Client: My target is the bacterial "Protein containing YHS domain protein", with this sequence: MSIEQTIRNGYQKVKICVSGAAETTYCGEGALELALELGREIARQGAEIVTGATTGFPLWSARGAKEAGGISLGLSPAATEKEHVEGYQLPVEFMDDIIYTGQGYPGRDILLTRSADAVILGCGRIGTIHEFAVAFEDKKPIGVLQGPWDMDETLQMILDRAHRPNDKIIFDPDPKNLVERIMAMVEEGKVK

The starting minibinder is: SEIMEGFTEEERVRVSDALEIMESLEEEGKGEEDVDVDMLLTVAAVLLEPDIYERFAKLYRAQQ

Here is the predicted structure of the unmutated complex.
């Protein structure tokens, strides 16, 4: 076995970033239940969840992962816990650790998406679309959870107008199937 | 607009589509989020071929 093969065989658990709206009132009925089940499936299937340490869709997914016995990491835009809690008014629950990046929201989004093996998107607006765009440019596996929201239509419009082929993007309304398909794509990239 | 003058007729279709989408995303984010030029240009990088994007991004930033 070569040194290169030994290093590659020492990989950590798959990390899946969940991106979505901090405010979910516009996401439709059942949106938070979908977020919760998404997090449960990430943990059940042996992956760690990584989020932006924010409220709403990502927080409920982090909760689901914890309920299923998984590991949950948060990346904060703040430089310190004091700034996170008091300045940004962001939560600390359902995360085993929070990394304080000090980068603000746009810079945190870049670090978050790049540190994950894949990104799954739920209900969201410009911040979620930004994380999609970063993942797209980095050629990461992207899962789009379809639900009672408009995000999947917006992402499809961007893809249709991009005129750039990308075979690493999966749309699925079922959290279990979506996570299975994303995990398979990530594992294929590590073996090759 | 002035940005269009830097592009061929074929390129202008692509640039016009990108501007339309960027404007829509900026409007959707107003009042609730800090919409950053860099975020909008990251989306434009998805929408435009790399050589068009590089010229577009320079012109777009100059007008901001």
């Amino acid at each position: 076995m070569s040194i290169e093969q030994t290093i590659r065989n020492g990989y950590q658990k798959v990390k899946i970033c969940v991106s979505g709206a901090a405010e979910t009132t516009y996401c439709g009925e059942g949106a938070l239940e979908l977020a919760l089940e998404l997090g449960r499936e990430i943990a059940r299937q042996g992956a760690e969840i990584v989020t932006g340490a924010t409220t709403g869709f990502p927080l409920w997914s982090a909760r689901g992962a914890k309920e299923a016995g998984g590991i949950s990491l948060g990346l904060s835009p703040a430089a310190t816990e004091k700034e996170h809690v008091e300045g940004y008014q962001l939560p600390v629950e359902f995360m085993d650790d929070i990394i304080y990046t000090g980068q603000g929201y746009p810079g945190r989004d870049i670090l978050l998406t790049r540190s994950a093996d894949a990104v799954i998107l739920g209900c969201g607006r410009i911040g979620t679309i930004h994380e999609f765009a970063v993942a797209f440019e980095d050629k990461k596996p992207i899962g789009v959870l379809q639900g009672p929201w408009d995000m999947d239509e917006t992402l499809q419009m961007i893809l249709d107008r991009a005129h750039r082929p990308n075979d690493k993007i999966i749309f699925d309304p079922d959290p279990k199937n979506l996570v299975e398909r994303i995990m398979a794509m990530v594992e294929e990239g590590k073996v090759k | 607009s002035e940005i269009m003058e830097g592009f061929t007729e074929e390129e202008r279709v692509r640039v016009s589509d990108a501007l339309e989408i960027m404007e829509s995303l900026e409007e959707e984010g107003k009042g609730e989020e800090d919409v950053d030029v860099d975020m909008l240009l990251t989306v434009a990088a998805v929408l435009l071929e790399p050589d068009i994007y590089e010229r577009f991004a320079k012109l777009y930033r100059a007008q901001q």

Consultant: All structures and binding outcomes here are computed by a model, not measured.

Client: What does the replacement Ser24Ile do in the binder's second helix?

Consultant: It is predicted to bind much more tightly. Serine has no lasting contact, whereas isoleucine rests against the target's Met157, probably a good match of two nonpolar side chains. Hydrogen bonds also rearrange elsewhere, so that contact may not explain everything. This mutant becomes the running best.

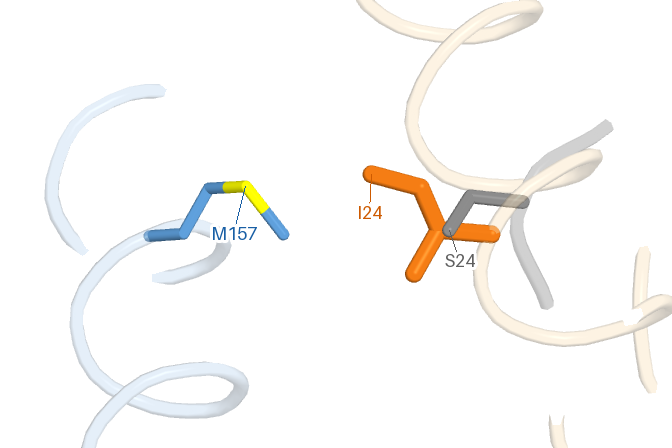
Ser24Ile near Met157, with the old side chain gray, the new one orange and target residues blue. Here and below, any dashes link polar atoms that lie close in one sampled model; the description keeps to bonds found in a majority of the models.

Client: What about Gly29Ala, Met39Leu and Glu49Thr together?

Consultant: That mutant is far less likely to bind, by the model, and has no reliable pose. In the running best, Met39 in the third helix lies against the target's Tyr105, Pro106, Ile126 and His130. Branched leucine may fit there poorly, but the other replacements could also be responsible. None is kept.

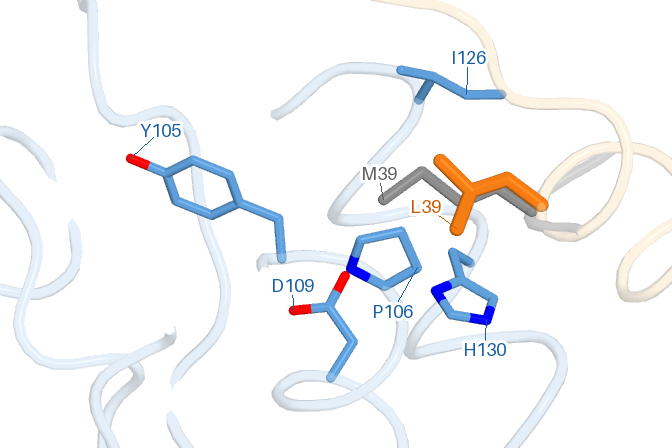
Met39Leu with target residues Tyr105, Pro106, Ile126 and His130.

Client: And Asp17Ser, Leu40Val and Leu48Ala?

Consultant: They are computed to be very unfavorable, with no dependable placement of the binder. Asp17 normally meets the target's Arg161, while Leu40 and Leu48 only graze its Ile126 and His163. Losing a negative charge beside arginine may hurt, as may shrinking the leucines. The running best stands.

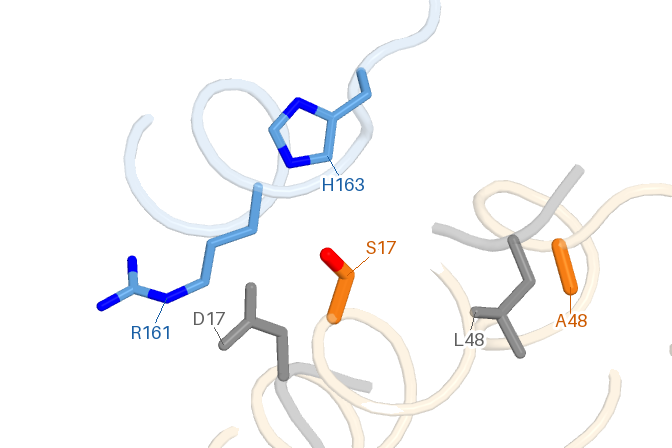
Asp17Ser and Leu48Ala near the target's Arg161 and His163.

Client: How does Met39Tyr fare alone?

Consultant: It is predicted to destabilize the complex severely and is dropped. The model cannot settle on a pose, so there are no new contacts to inspect. I infer that flexible methionine fits between the target's Pro106, Ile126 and His130 better than a rigid ring.

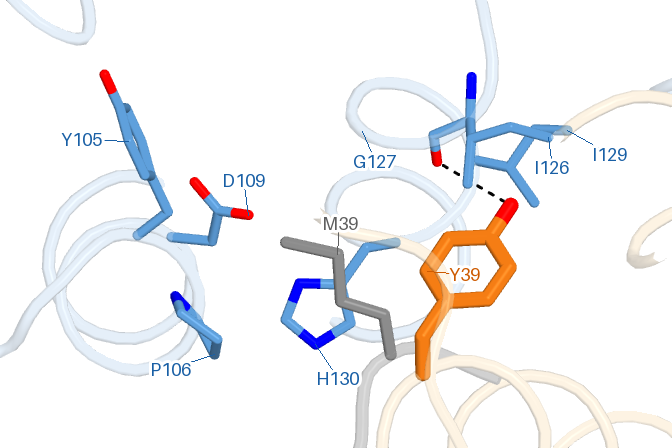
Met39Tyr among target residues including Tyr105, Pro106, Ile126 and His130.

Client: Suppose Gly29Ala is paired with Gly31Asp.

Consultant: The pair is predicted to be helpful and joins the running best. Gly29 only brushes the target's Ile126, but alanine's methyl group sits against it, and alanine generally suits a helix. The binder's Glu28 also gains a hydrogen bond to the target's Thr154. Loop position 31 has no persistent contact either way, though its share of the gain is unknown.

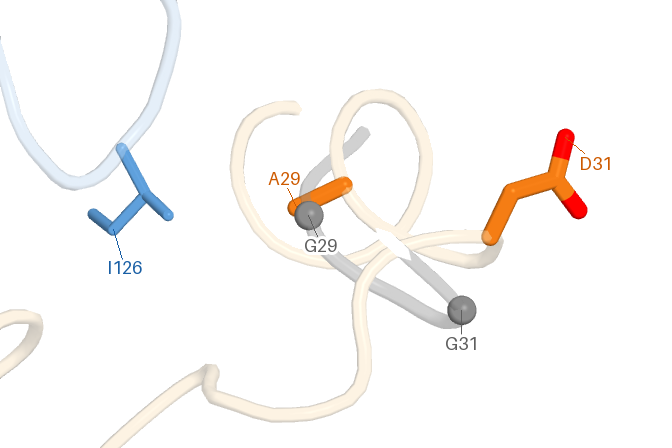
Gly29Ala and Gly31Asp, shown with the target's Ile126.

Client: What does Met39Tyr do on this background?

Consultant: The mutant is predicted to bind more weakly, so methionine stays. Tyrosine retains the target's Pro106, Ile126 and His130 but loses Tyr105. Despite new contacts elsewhere, the binder's Asp17 gives up a salt bridge to the target's Arg161, and Leu25 leaves the target's Ile129. The ring may be nudging the binder out of place.

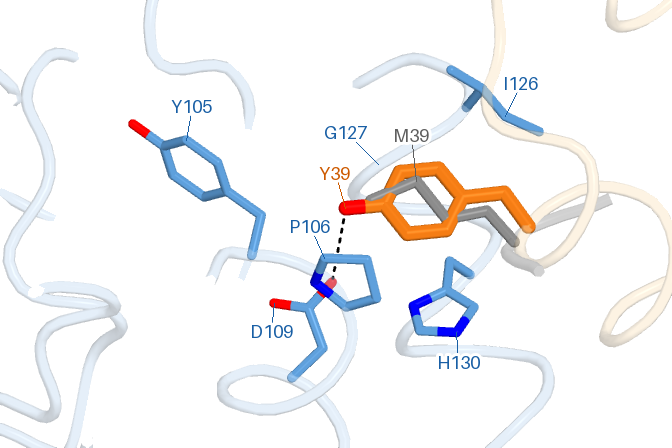
Met39Tyr beside the target's Tyr105, Pro106, Ile126 and His130.

Client: And Met39Tyr with Ser1Asn and Val46Leu?

Consultant: That combination is computed to be unfavorable and is set aside. Tyr39 hydrogen-bonds to the target's Asp109 but again misses Tyr105. In the third helix, Leu46 adds the target's Phe132 and Glu137 while losing Ala162 and a backbone hydrogen bond with His163. Position 1 stays clear of the target. Tyrosine is the likeliest culprit, given its results alone.

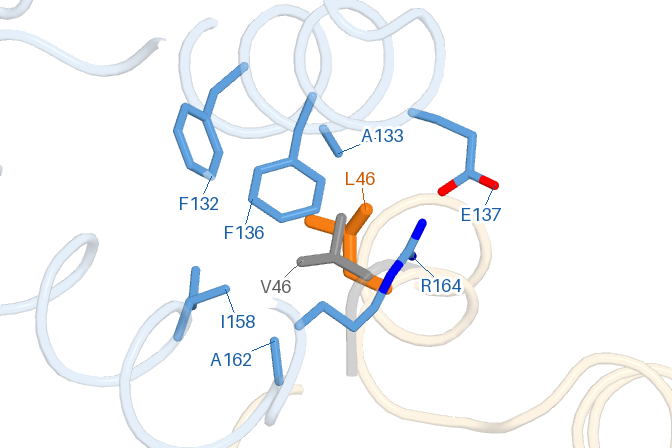
Val46Leu with the target's Phe132, Ala133, Phe136, Glu137 and Ala162.

Client: What if Val46Leu comes with Val43Ile and Arg55Leu?

Consultant: These are predicted to stabilize the complex, and all enter the running best. Where Val43 only skims the target, the larger Ile43 presses on its Ile126 and His130. Leu46 trades the target's Phe136 and Ala162 for Val134 and Glu137, keeps Ala133, and moves its backbone hydrogen bond from His163 to Arg164. Position 55 makes no regular contact.

The pose shifts too, with the binder's Glu20 taking over from Asp17 in the salt bridge to the target's Arg161. Fuller nonpolar packing may explain the gain, but no single replacement can be credited.

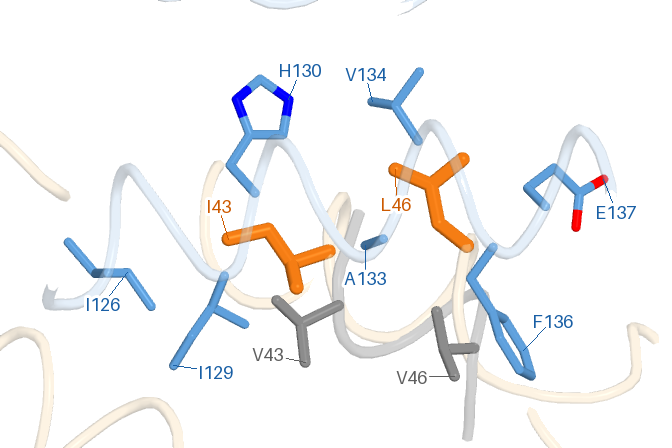
Val43Ile and Val46Leu against the target's Ile126, His130, Ala133, Val134 and Glu137.

Client: How about Leu25Ile, Glu28Asp and Leu46Glu?

Consultant: By the model, this mutant is less likely to bind, and it is not adopted. Ile25 keeps the target's Ile129 but loses Ile126. The shorter Asp28 leaves the target's Thr154, although it gains Arg125 and a hydrogen bond to Ile126's backbone. Glu46 loses contact with the target's Glu137, perhaps because like charges repel.

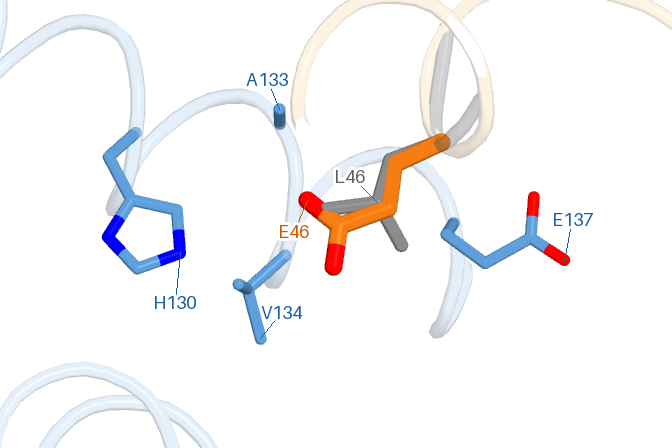
Leu46Glu near the target's Ala133, Val134 and Glu137.

Client: What happens with Glu20Asp, in the second helix?

Consultant: It is predicted to be harmless, with essentially no change. Both acids form the salt bridge to the target's Arg161, suggesting that either length will do. The running best keeps glutamate.

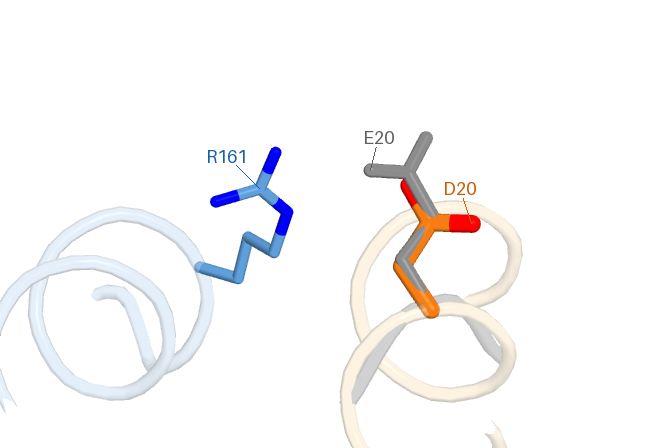
Glu20Asp beside the target's Arg161.

Client: And Leu25Phe, Glu28Met and Leu47Lys?

Consultant: They are predicted to be very harmful, yielding no trustworthy pose, and are discarded. Leu47, in the third helix, ordinarily nestles against the target's Phe132, Ala133 and Ile158, where burying a charge would probably be costly. The other replacements could disturb packing on the target's Ile126 and Ile129.

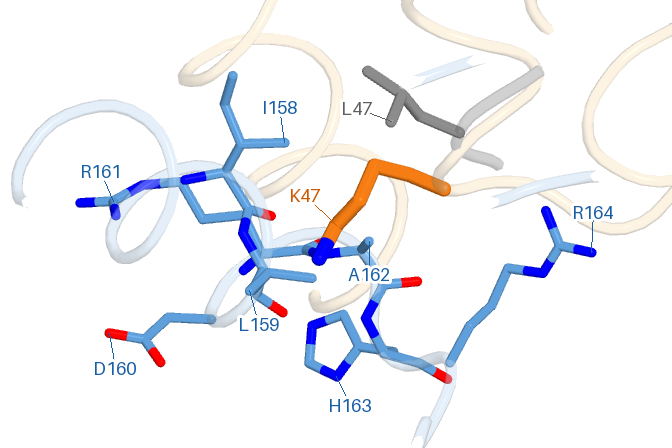
Leu47Lys laid onto the earlier design's pose, near target residues Ile158, Arg161 and Arg164.

Client: What do Ile24Asp, Ala29Phe and Leu48Glu give?

Consultant: The complex is predicted to be greatly destabilized, with no convincing arrangement, so nothing carries forward. Aspartate puts a charge where Ile24 covers the target's nonpolar Met157 and Ile158, and phenylalanine may crowd the target's Ile126. Leu48 bonds to the target's Arg164 through its backbone, so the effect of glutamate there is unclear.

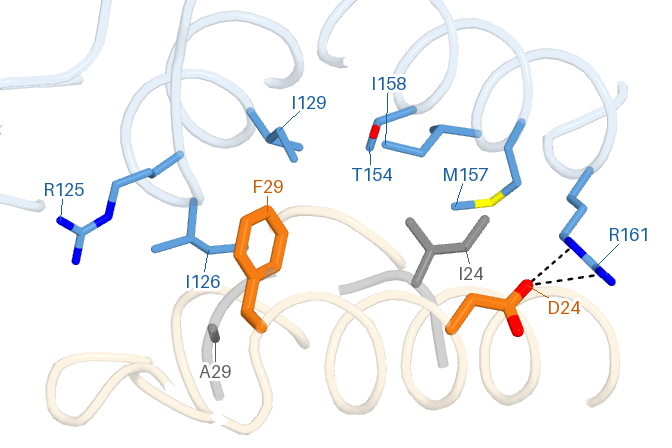
Ile24Asp and Ala29Phe with the target's Ile126, Met157 and Ile158.

Client: What about Glu28Arg with Leu46Val?

Consultant: Predicted binding is much weaker, and both are rejected. Arg28 hydrogen-bonds to the target's Thr154 but abandons Ile126 and Ile129. Val46 touches the target's Ala133 and Phe136, losing Val134 and Glu137, and the binder's Leu47 slips off the target's Phe132. Valine served in earlier designs, so arginine may be the larger problem, though that is untested.

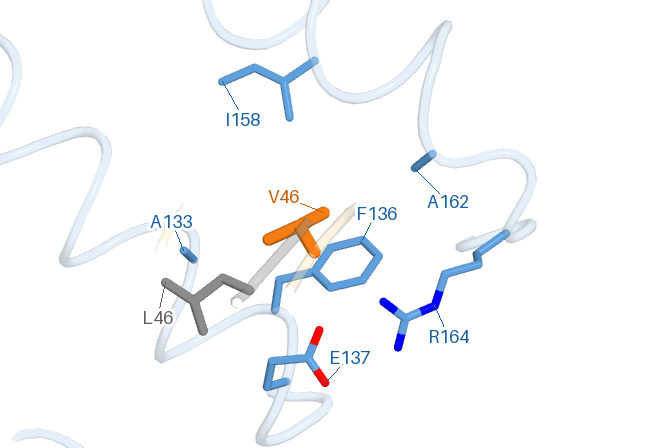
Leu46Val near the target's Ala133, Phe136 and Glu137, with the old binder laid onto the new pose.

Client: And Arg14Ile, Leu47Val and Leu48Phe?

Consultant: This set is computed to be strongly unfavorable and is not retained. Ile14 still meets the target's His163. Val47 keeps the target's Phe132 and Ala133 and adds Phe136, but no longer reaches Ile158, while Phe48 makes only glancing contact. Positions 47 and 48 both lose their backbone hydrogen bonds to the target's Arg164, which plausibly loosens this end of the interface.

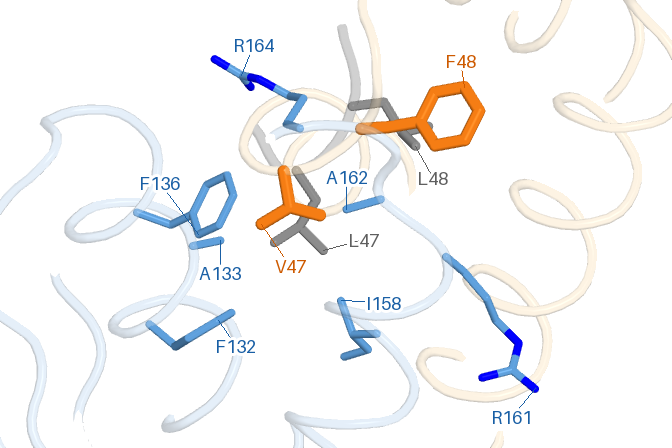
Leu47Val and Leu48Phe with the target's Phe132, Ala133, Phe136, Ile158 and Arg164.

Client: How do Leu40Asn and Leu47Ala fare?

Consultant: The model makes this mutant much less likely to bind, and it is dropped. Polar Asn40 hardly reaches the target's Ile126, which leucine covers. Ala47 loses the target's Phe132, Ala133 and Ile158 and the backbone bond to Arg164. New hydrogen bonds from the binder's Arg14 apparently cannot make up for the lost packing.

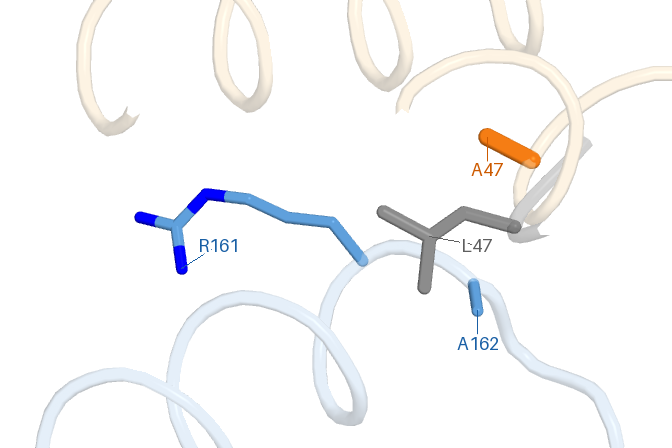
Leu47Ala near the target's Arg161 and Ala162, with the old binder laid onto the new pose.

Client: Which design is best overall?

Consultant: The one carrying Ser24Ile, Gly29Ala, Gly31Asp, Val43Ile, Val46Leu and Arg55Leu. It is predicted to bind much more tightly than the start, with a confidently modelled interface: SEIMEGFTEEERVRVSDALEIMEILEEEAKDEEDVDVDMLLTIAALLLEPDIYELFAKLYRAQQ

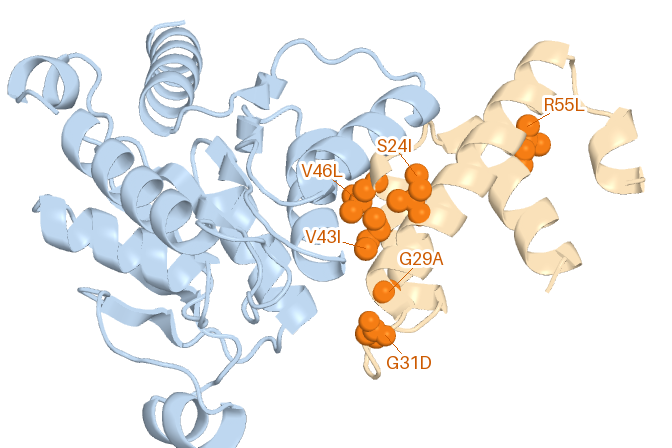
The whole final complex, with the target pale blue, the binder pale orange and side chains that differ from the start as orange spheres.

Client: So what does this target want from a binder?

Consultant: The predictions favor two helices presenting mostly aliphatic side chains. The clearest single gain is isoleucine at binder position 24, which ends up against the target's Met157 and Ile158. The binder's Leu25, Glu28, Ala29, Leu40 and Ile43 gather around the target's Ile126, and flexible Met39 meets the target's His130. Leu46 and Leu47 cover the target's patch around Ala133, while the nearby binder backbone hydrogen-bonds to the target's Arg164. Either acid at position 20 can pair with the target's Arg161.

The predictions argue most directly against tyrosine at 39. They also disfavor charges at 24, 46 or 47, smaller residues at 40 or 47, arginine at 28 and phenylalanine at 25 or 29, though those warnings are less certain because each replacement came with others.